The target was a TIGR02646 family protein from the cyanobacterium Microcystis. Its site consisted largely of loops, flanked by helix and strand, and offered acidic side chains, exposed backbone and a few hydrophobic groups.

Target sequence: MKYIIKRQEPPEFKNWKEQANSDWQPDFRNLAGTPKEILIKALMTEQGEICCYCENRLIDGKCHIEHFKPQSDPSVDPLDYANLLCSCQANLKSGEPRHCGNLKDNWFDENLLISPLNPDCESHFAFNDDGTIKPAQEDDQKAINTIEKLGLNLK

Starting sequence of the 88-residue minibinder: GMMFFRLLRAAGVELDPEKQRRVNRYYREPERADELGLDEEDVVRAFAEALRERRDRIRAAESDEELVRVLDEAYREAVERARRRAAQ

Predicted starting complex, target first:
């Protein structure tokens, strides 16, 4: 898991949010077209075009906007750029293996999930010569839980 | 494949997001083991070995182009080793 420094939100996304009027309010569910495409590109760019969790290459059209704190939490602003990431896998069919954001889904626990938005996240992990990820310290329960909950060693 | 950038980290390659994006762009489409008719585990293992052998050159690379050339050389060697293993 690589630390992600958040940049300014793209102006096109900000401008889209500012188009609110008496008949329309910006909502993540109505985010589409050019503002969505620009948002995804900006997230990919600030992450070095790797998944926020597994670090595999992001493929255009095969990744999704990830809420680190899930939007199922009513206290979460679904349009808060500081909470938005890009995670691999999009448009999965039923029965396809899931990892990263698709496996995490609505699950969240501050005590069990390591954040890619935390500067210290990289110190929790080490890598084997076969490309598998492990806890940097064997008894690091937060790293162990993060690897399992995100399926970071799934093929 | 999916583990490529983790093998870089295992070899001690640290990239900032800007350099990561440039390396990802230059190296993002190597031929996969299945496209070459090779066993993926053989290619991954050989690539890890080839990267370790080149660790000093990777660390000393002064440009993105030099780094990508060393990484590409390592992958080509990995493919050749996997081909020799498959022929046994």
């Amino acid at each position: 898991m690589k630390y992600i420094i958040k940049r300014q939100e793209p102006p096109e996304f900000k401008n889209w949010k500012e188009q609110a009027n008496s008949d329309w309010q910006p909502d993540f569910r109505n985010l589409a077209g050019t503002p969505k495409e620009i948002l995804i590109k900006a997230l990919m760019t600030e992450q070095g075009e790797i998944c926020c969790y597994c670090e595999n290459r992001l493929i255009d059209g095969k990744c999704h906007i990830e809420h680190f704190k899930p939007q199922s939490d009513p206290s979460v602003d679904p349009l808060d750029y500081a909470n938005l990431l890009c995670s691999c896998q999009a448009n999965l069919k039923s029965g396809e293996p899931r990892h990263c954001g698709n496996l995490k889904d609505n699950w969240f626990d501050e005590n069990l999930l390591i954040s890619p938005l935390n500067p210290d996240c990289e110190s929790h992990f080490a890598f084997n010569d076969d490309g598998t990820i492990k806890p940097a310290q064997e008894d690091d329960q937060k790293a162990i839980n993060t690897i399992e909950k995100l399926g970071l060693n799934l093929k | 494949g999916m583990m490529f950038f983790r093998l870089l980290r295992a070899a001690g390659v640290e990239l900032d997001p800007e350099k990561q994006r440039r390396v990802n762009r230059y190296y993002r489409e190597p031929e996969r083991a299945d496209e070459l008719g090779l066993d993926e585990e053989d290619v991954v293992r050989a690539f890890a070995e080839a990267l370790r052998e080149r660790r000093d050159r990777i660390r000393a690379a002064e440009s993105d182009e030099e780094l990508v050339r060393v990484l590409d050389e390592a992958y080509r060697e990995a493919v050749e080793r996997a081909r020799r293993r498959a022929a046994q």

All structures and binding outcomes described here were computed rather than measured. In the starting model, the binder's first helix lay against target E55 and F127, its second ran beside target G48 to I50 and R57, and its third faced target D129 and D130. Each variant was made from, and compared with, the best design up to that point, called the parent sequence. Substitutions always refer to the binder.

## Variant 1: R6P/Q20E

Predicted affinity fell sharply with R6P/Q20E. In the first helix, binder R6 had hydrogen-bonded to the backbone of target C54, G131 and L152 while resting against F127 and I133. In the second, Q20 had touched target G48 and I50. The variant could not be placed reliably on the target and was discarded. Proline cannot make arginine's bonds and tends to disrupt helices, so it was the likelier cause, although Q20E was not tested separately.

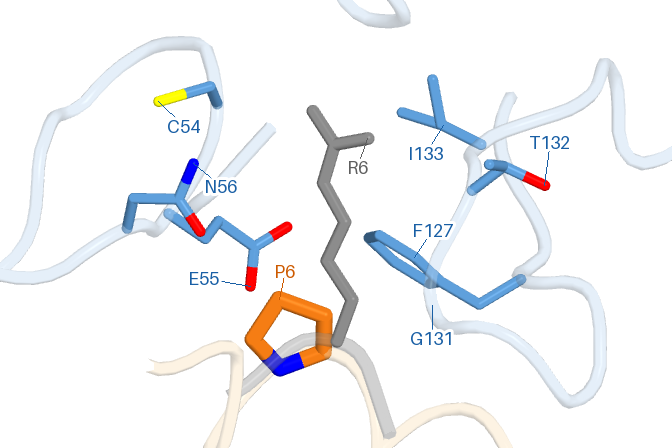
R6P near target C54, E55, F127 and G131, with the old side chain in gray, the new one in orange and target residues in blue. Only one of the repeated predictions is pictured each time, with dashes for its possible hydrogen bonds; the text counts only contacts that most of the models share.

## Variant 2: G1H

Carrying G1H, the binder was expected to attach about as firmly as before. The terminal glycine had only grazed target N56, and histidine found no lasting partner, as might be expected at a mobile chain end. The parent sequence was retained.

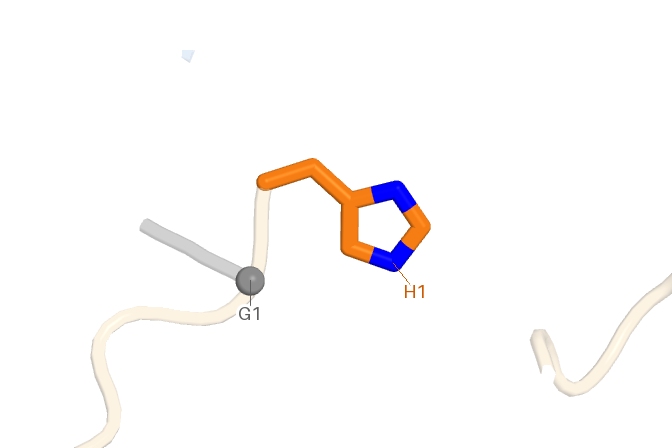
G1H, with no target residue near enough to be drawn.

## Variant 3: Y27W

For predicted binding, Y27W was beneficial. Tyrosine, in the loop after the second helix, had made no persistent contact, whereas tryptophan formed a backbone hydrogen bond with target R57. Elsewhere, binder Q20 bonded to the backbone of target Q47, and binder R45 gained a salt bridge with target D130. The larger ring may have helped indirectly by settling the loop and neighboring helices. Y27W was carried forward.

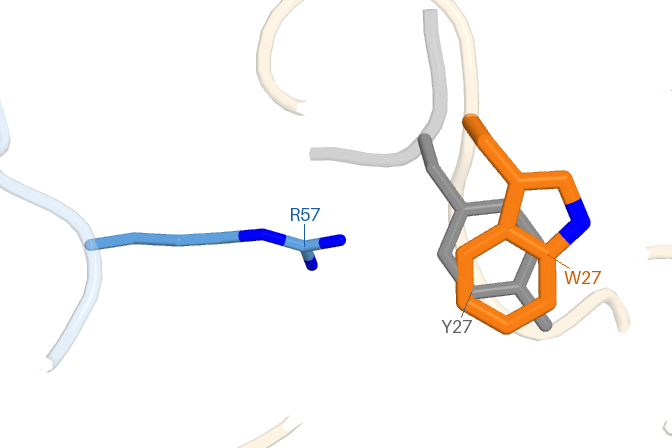
Y27W beside target R57.

## Variant 4: F5L/A10E

The computed outcome for F5L/A10E, relative to the parent sequence, was a large loss. Both positions lay in the first helix, where F5 had leaned on target I50 and R57, and A10 on target F127. No dependable binding arrangement emerged, and the pair was dropped. Glutamate plausibly brought too much bulk and charge against the aromatic ring, near target D129 and D130, but its effect was not isolated.

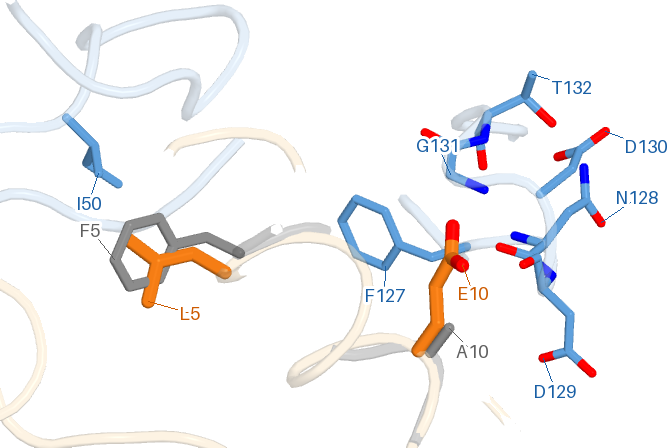
F5L/A10E laid onto the parent sequence's pose, with target I50, F127, D129 and D130.

## Variant 5: F5Q

With F5Q in place, modelled binding was about the same as for the parent sequence. Glutamine preserved the contact with target I50 and touched E55 instead of R57, while the binder's second helix exchanged some hydrogen bonds for others. An aromatic ring therefore appeared unnecessary here. The substitution was not adopted.

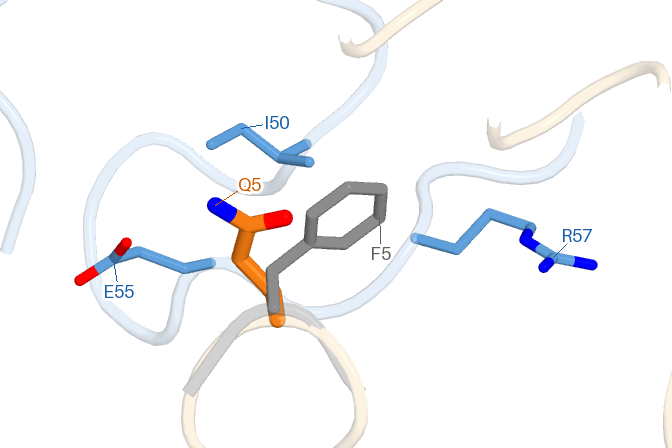
F5Q among target I50, E55 and R57.

## Variant 6: M3N/R59E

Predicted affinity rose with M3N/R59E. In the binder's opening loop, methionine had merely brushed target N56 and G131. Asparagine settled against N56 and hydrogen-bonded to the backbone of target C54, although binder R6 lost its bond to target N153. Position 59, in the third helix, made no stable contact with either side chain. This suggested, without proving, that the asparagine was responsible. Both substitutions entered the parent sequence.

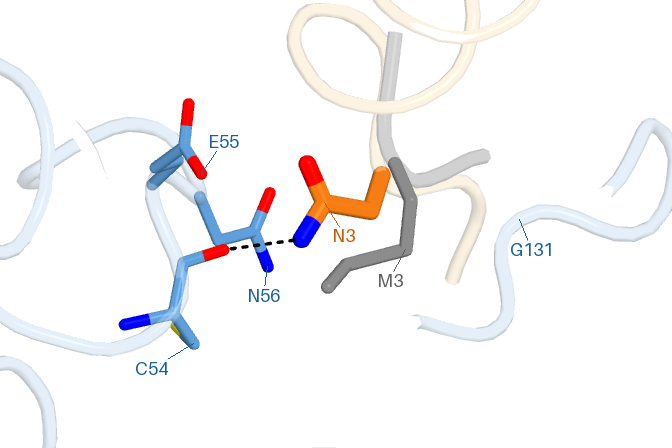
M3N with target C54, E55, N56 and G131.

## Variant 7: N3L

Carrying N3L, the binder was predicted to attach less firmly. Leucine rested against target G131 but gave up the hydrogen bond to C54 and the contact with N56. Since leucine and asparagine are similar in size, the result suggested that this exposed target backbone favored a polar partner over a hydrophobic one. Binder N3 was kept.

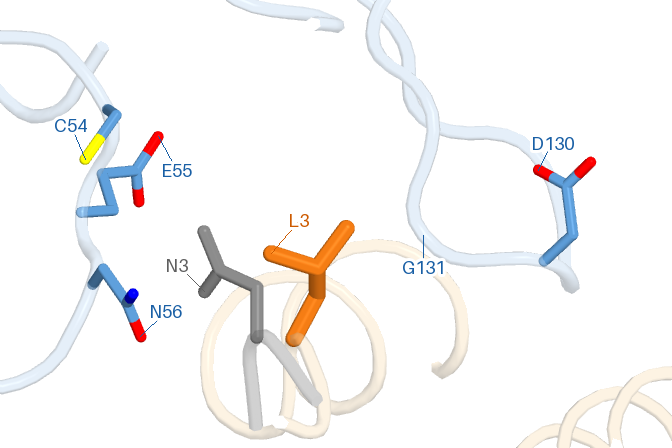
N3L near target C54, N56, D130 and G131.

## Variant 8: F5A/R6S

For modelled binding, F5A/R6S was very harmful. Alanine touched target E55 in place of I50 and R57. Serine still met target F127, but arginine's bonds to the backbone of C54, G131 and L152 were gone, and binder A10 parted from target F127. Given the earlier tolerance of F5Q, serine's short reach was the more probable explanation. Neither substitution was retained.

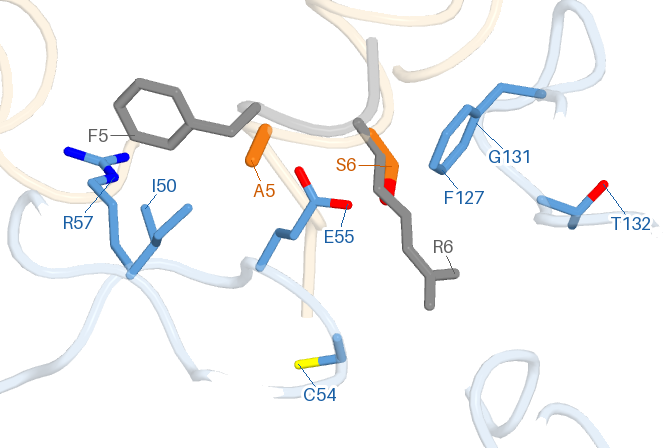
F5A/R6S with target I50, C54, E55, R57, F127 and G131.

## Variant 9: R6D

Against the parent sequence, the predicted outcome for R6D was a large loss. No credible complex was obtained, and this time position 6 alone had changed. Arginine can reach backbone carbonyls and donate hydrogen bonds to them. Aspartate is short, cannot ordinarily donate, and was probably also repelled by the acidic surroundings. Binder R6 stayed.

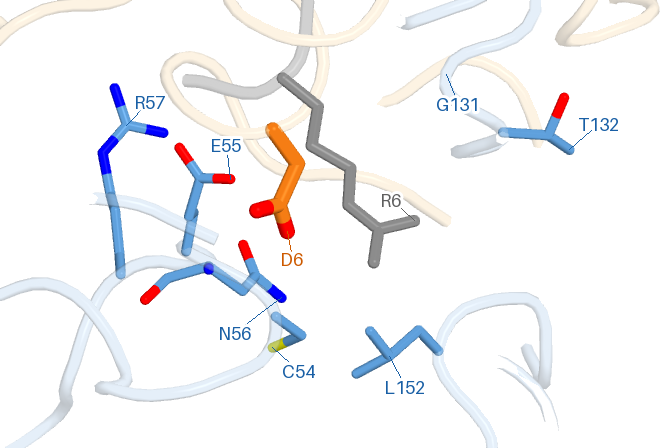
R6D superimposed on the parent sequence's pose, with target C54, E55, G131 and L152.

## Variant 10: R9L/N24T

With R9L/N24T in place, computed binding was essentially unchanged. In the first helix, leucine kept the contact with target F127 but forfeited arginine's salt bridges to E55 and E122. In the second, threonine lay against target E49 and I50 and made a backbone hydrogen bond with R57, losing asparagine's bond to the E49 backbone. New salt bridges, from binder R6 to target E55 and binder R25 to target E49, may have compensated. The parent sequence stood.

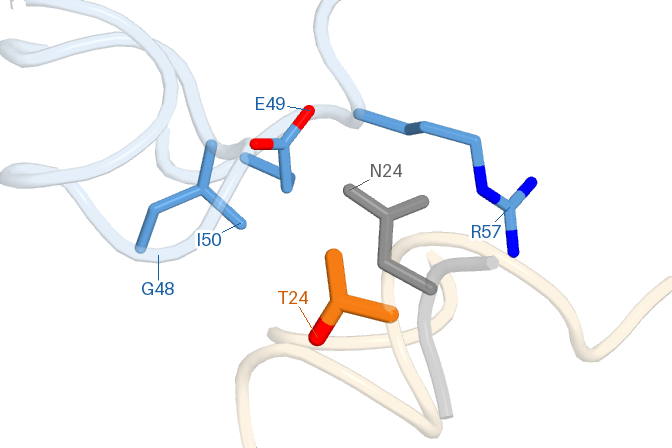
N24T beside target G48, E49, I50 and R57.

## Variant 11: V44S

Predicted affinity held level with V44S. From the third helix, serine touched target D130 just as valine had, and its hydroxyl gained no hydrogen bond to the target. The position seemed to accept a small side chain of either polarity. The substitution was not carried forward.

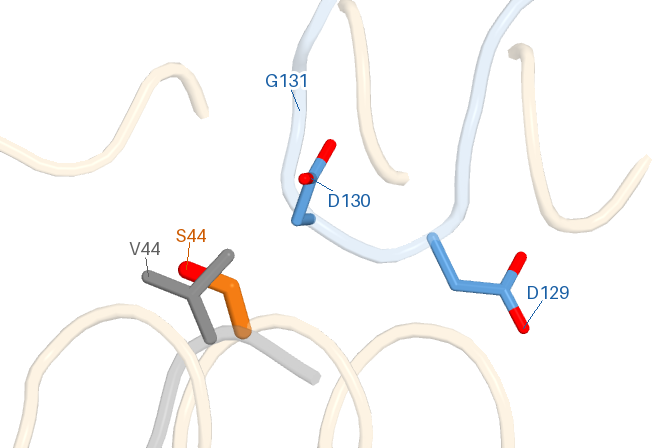
V44S opposite target D129, D130 and G131.

## Variant 12: R9N/L15F

Carrying R9N/L15F, the binder was expected to hold the target less firmly. Asparagine stayed against target F127 and hydrogen-bonded to E55, but the salt bridges to E55 and E122 disappeared. In the loop after the first helix, phenylalanine made a backbone hydrogen bond with target K2, which leucine had only skimmed. Charge pairing lost without the compensation seen in R9L/N24T could explain the decline, as could the added bulk at position 15. The pair was rejected.

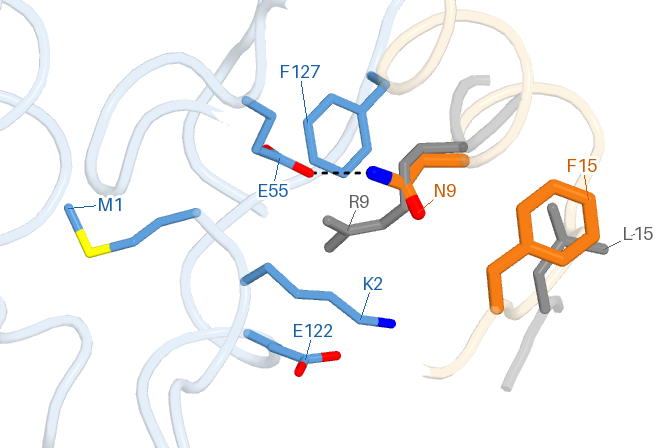
R9N/L15F with target M1, K2, E55, E122 and F127.

## Variant 13: L15Y/R52Q

For predicted binding, L15Y/R52Q was severely detrimental. Tyrosine also made the backbone hydrogen bond with target K2. In the third helix, glutamine remained against target D129 but could not sustain arginine's salt bridge. Binder R6 also lost its bond to target G131, and binder A10 its contact with target F127. The bridge may have helped seat the whole binder, though the tyrosine could equally have disturbed the first helix. Both substitutions were set aside.

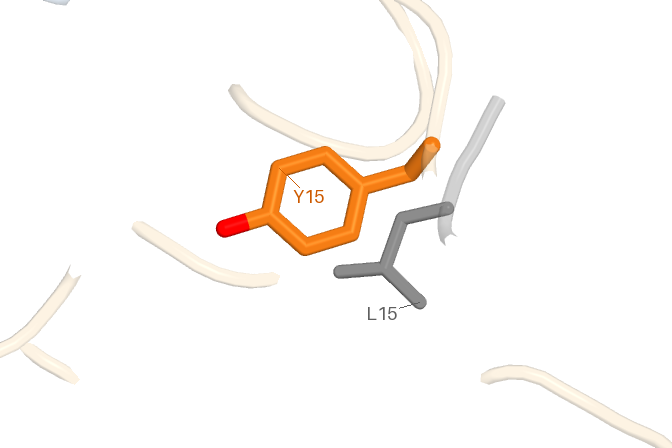
L15Y, with no target residue within drawing distance.

## Variant 14: N24W/R45N

The modelled outcome for N24W/R45N was a large loss relative to the parent sequence. Tryptophan stayed in contact with target R57 but lacked asparagine's bond to the E49 backbone. In the third helix, N45 scarcely reached target D130, with which arginine had formed a salt bridge. Binder R6 again lost its bond to target G131, and binder A10 left target F127. A bulky ring at position 24 may have shifted the binder, but the effects were not separated. The variant was discarded.

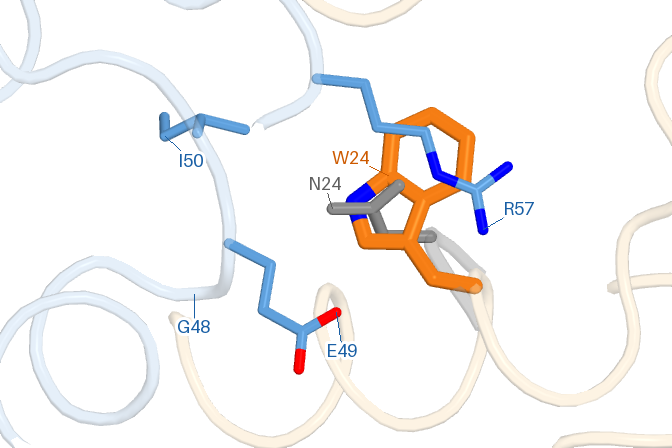
N24W near target G48, E49, I50 and R57.

## Variant 15: R45Y

With R45Y in place, predicted binding roughly matched that of the parent sequence. Tyrosine exchanged the salt bridge to target D130 for contact across D129 and D130. That bridge thus appeared replaceable, which cast more suspicion on N24W in the preceding variant, although tyrosine offered surface that asparagine lacked. Binder R45 was retained.

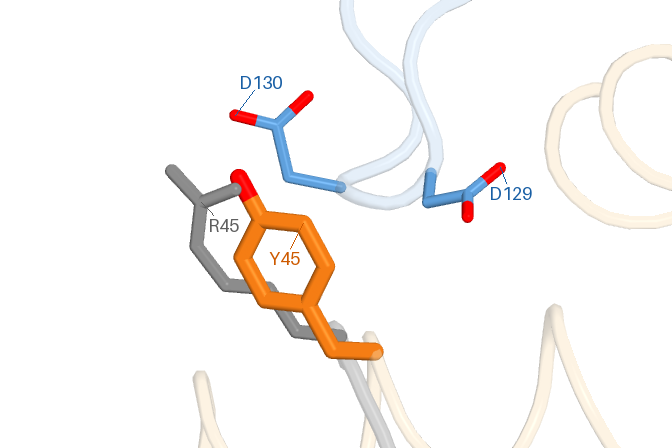
R45Y beside target D129 and D130.

## Variant 16: F5G/R21S

Computed affinity increased with F5G/R21S. Glycine surrendered phenylalanine's contacts with target I50 and R57 and only grazed E55. In the second helix, where arginine had rested on target G48, serine touched both G48 and E49, and its backbone hydrogen-bonded to that of G48. Binder R25 also gained a salt bridge with target E49. Smaller side chains may have allowed a closer approach, though neither substitution could be credited alone. Both joined the parent sequence.

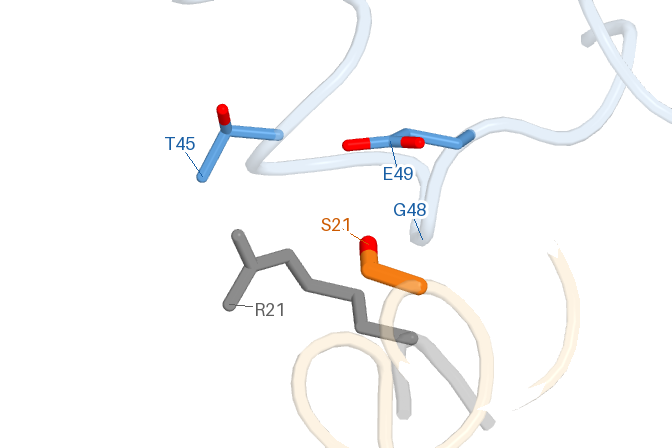
R21S with target T45, G48 and E49.

## Variant 17: L15Q/R25Y

Carrying L15Q/R25Y, the binder was predicted to attach far less firmly. Glutamine preserved the backbone hydrogen bond that leucine now made with target K2. Tyrosine, in the second helix, lost arginine's salt bridge to target E49 and found no other steady partner, while binder Q20 and S21 shed contacts with the same target loop. The missing bridge was the most evident explanation, although L15Q may have contributed. The parent sequence was kept.

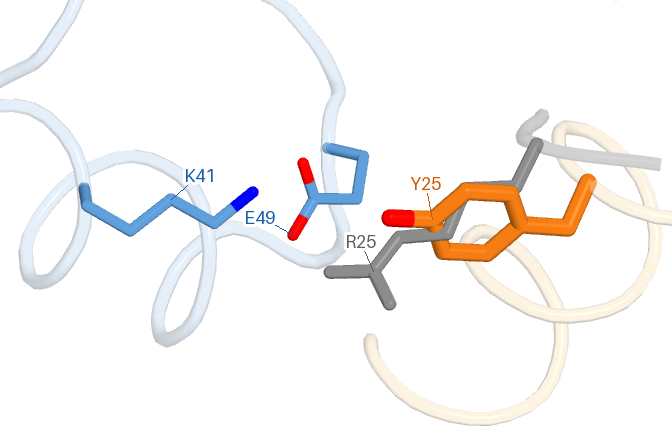
R25Y with target K41 and E49.

## The resulting design

The best design overall was variant 16, which carried M3N/F5G/R21S/Y27W/R59E. It had a confidently modelled interface and was predicted to bind far better than the starting design.

Final sequence: GMNFGRLLRAAGVELDPEKQSRVNRYWREPERADELGLDEEDVVRAFAEALRERRDRIEAAESDEELVRVLDEAYREAVERARRRAAQ

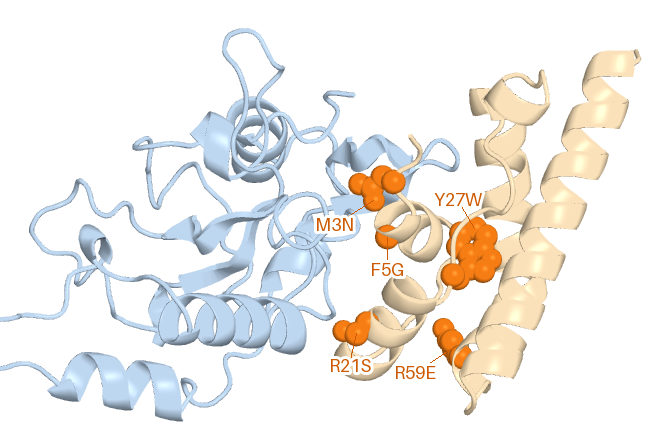
The whole final complex, with the target in pale blue, the binder in pale orange and side chains that differ from the start as orange spheres.

The predictions favored a binder that satisfied the target's exposed backbone. The clearest requirement was arginine at binder position 6, reaching target C54, G131 and L152. Asparagine suited position 3, and tryptophan at 27 brought a backbone bond with target R57. Paired substitutions gave less direct support for small residues at binder positions 5, 10 and 21, a compact polar residue at 24, and arginines at 25 and 52 opposite target E49 and D129. The salt bridges from binder positions 9 and 45 appeared replaceable when other contacts arose, and positions 1 and 44 tolerated the changes tried.

Above all, the predictions disfavored replacing binder R6, and they also argued against leucine at position 3. With less certainty, they discouraged glutamate at 10, a bulky ring at 24, the loss of positive charge at 25 or 52, and replacement of L15, which was altered only in pairs that were all predicted to bind more weakly.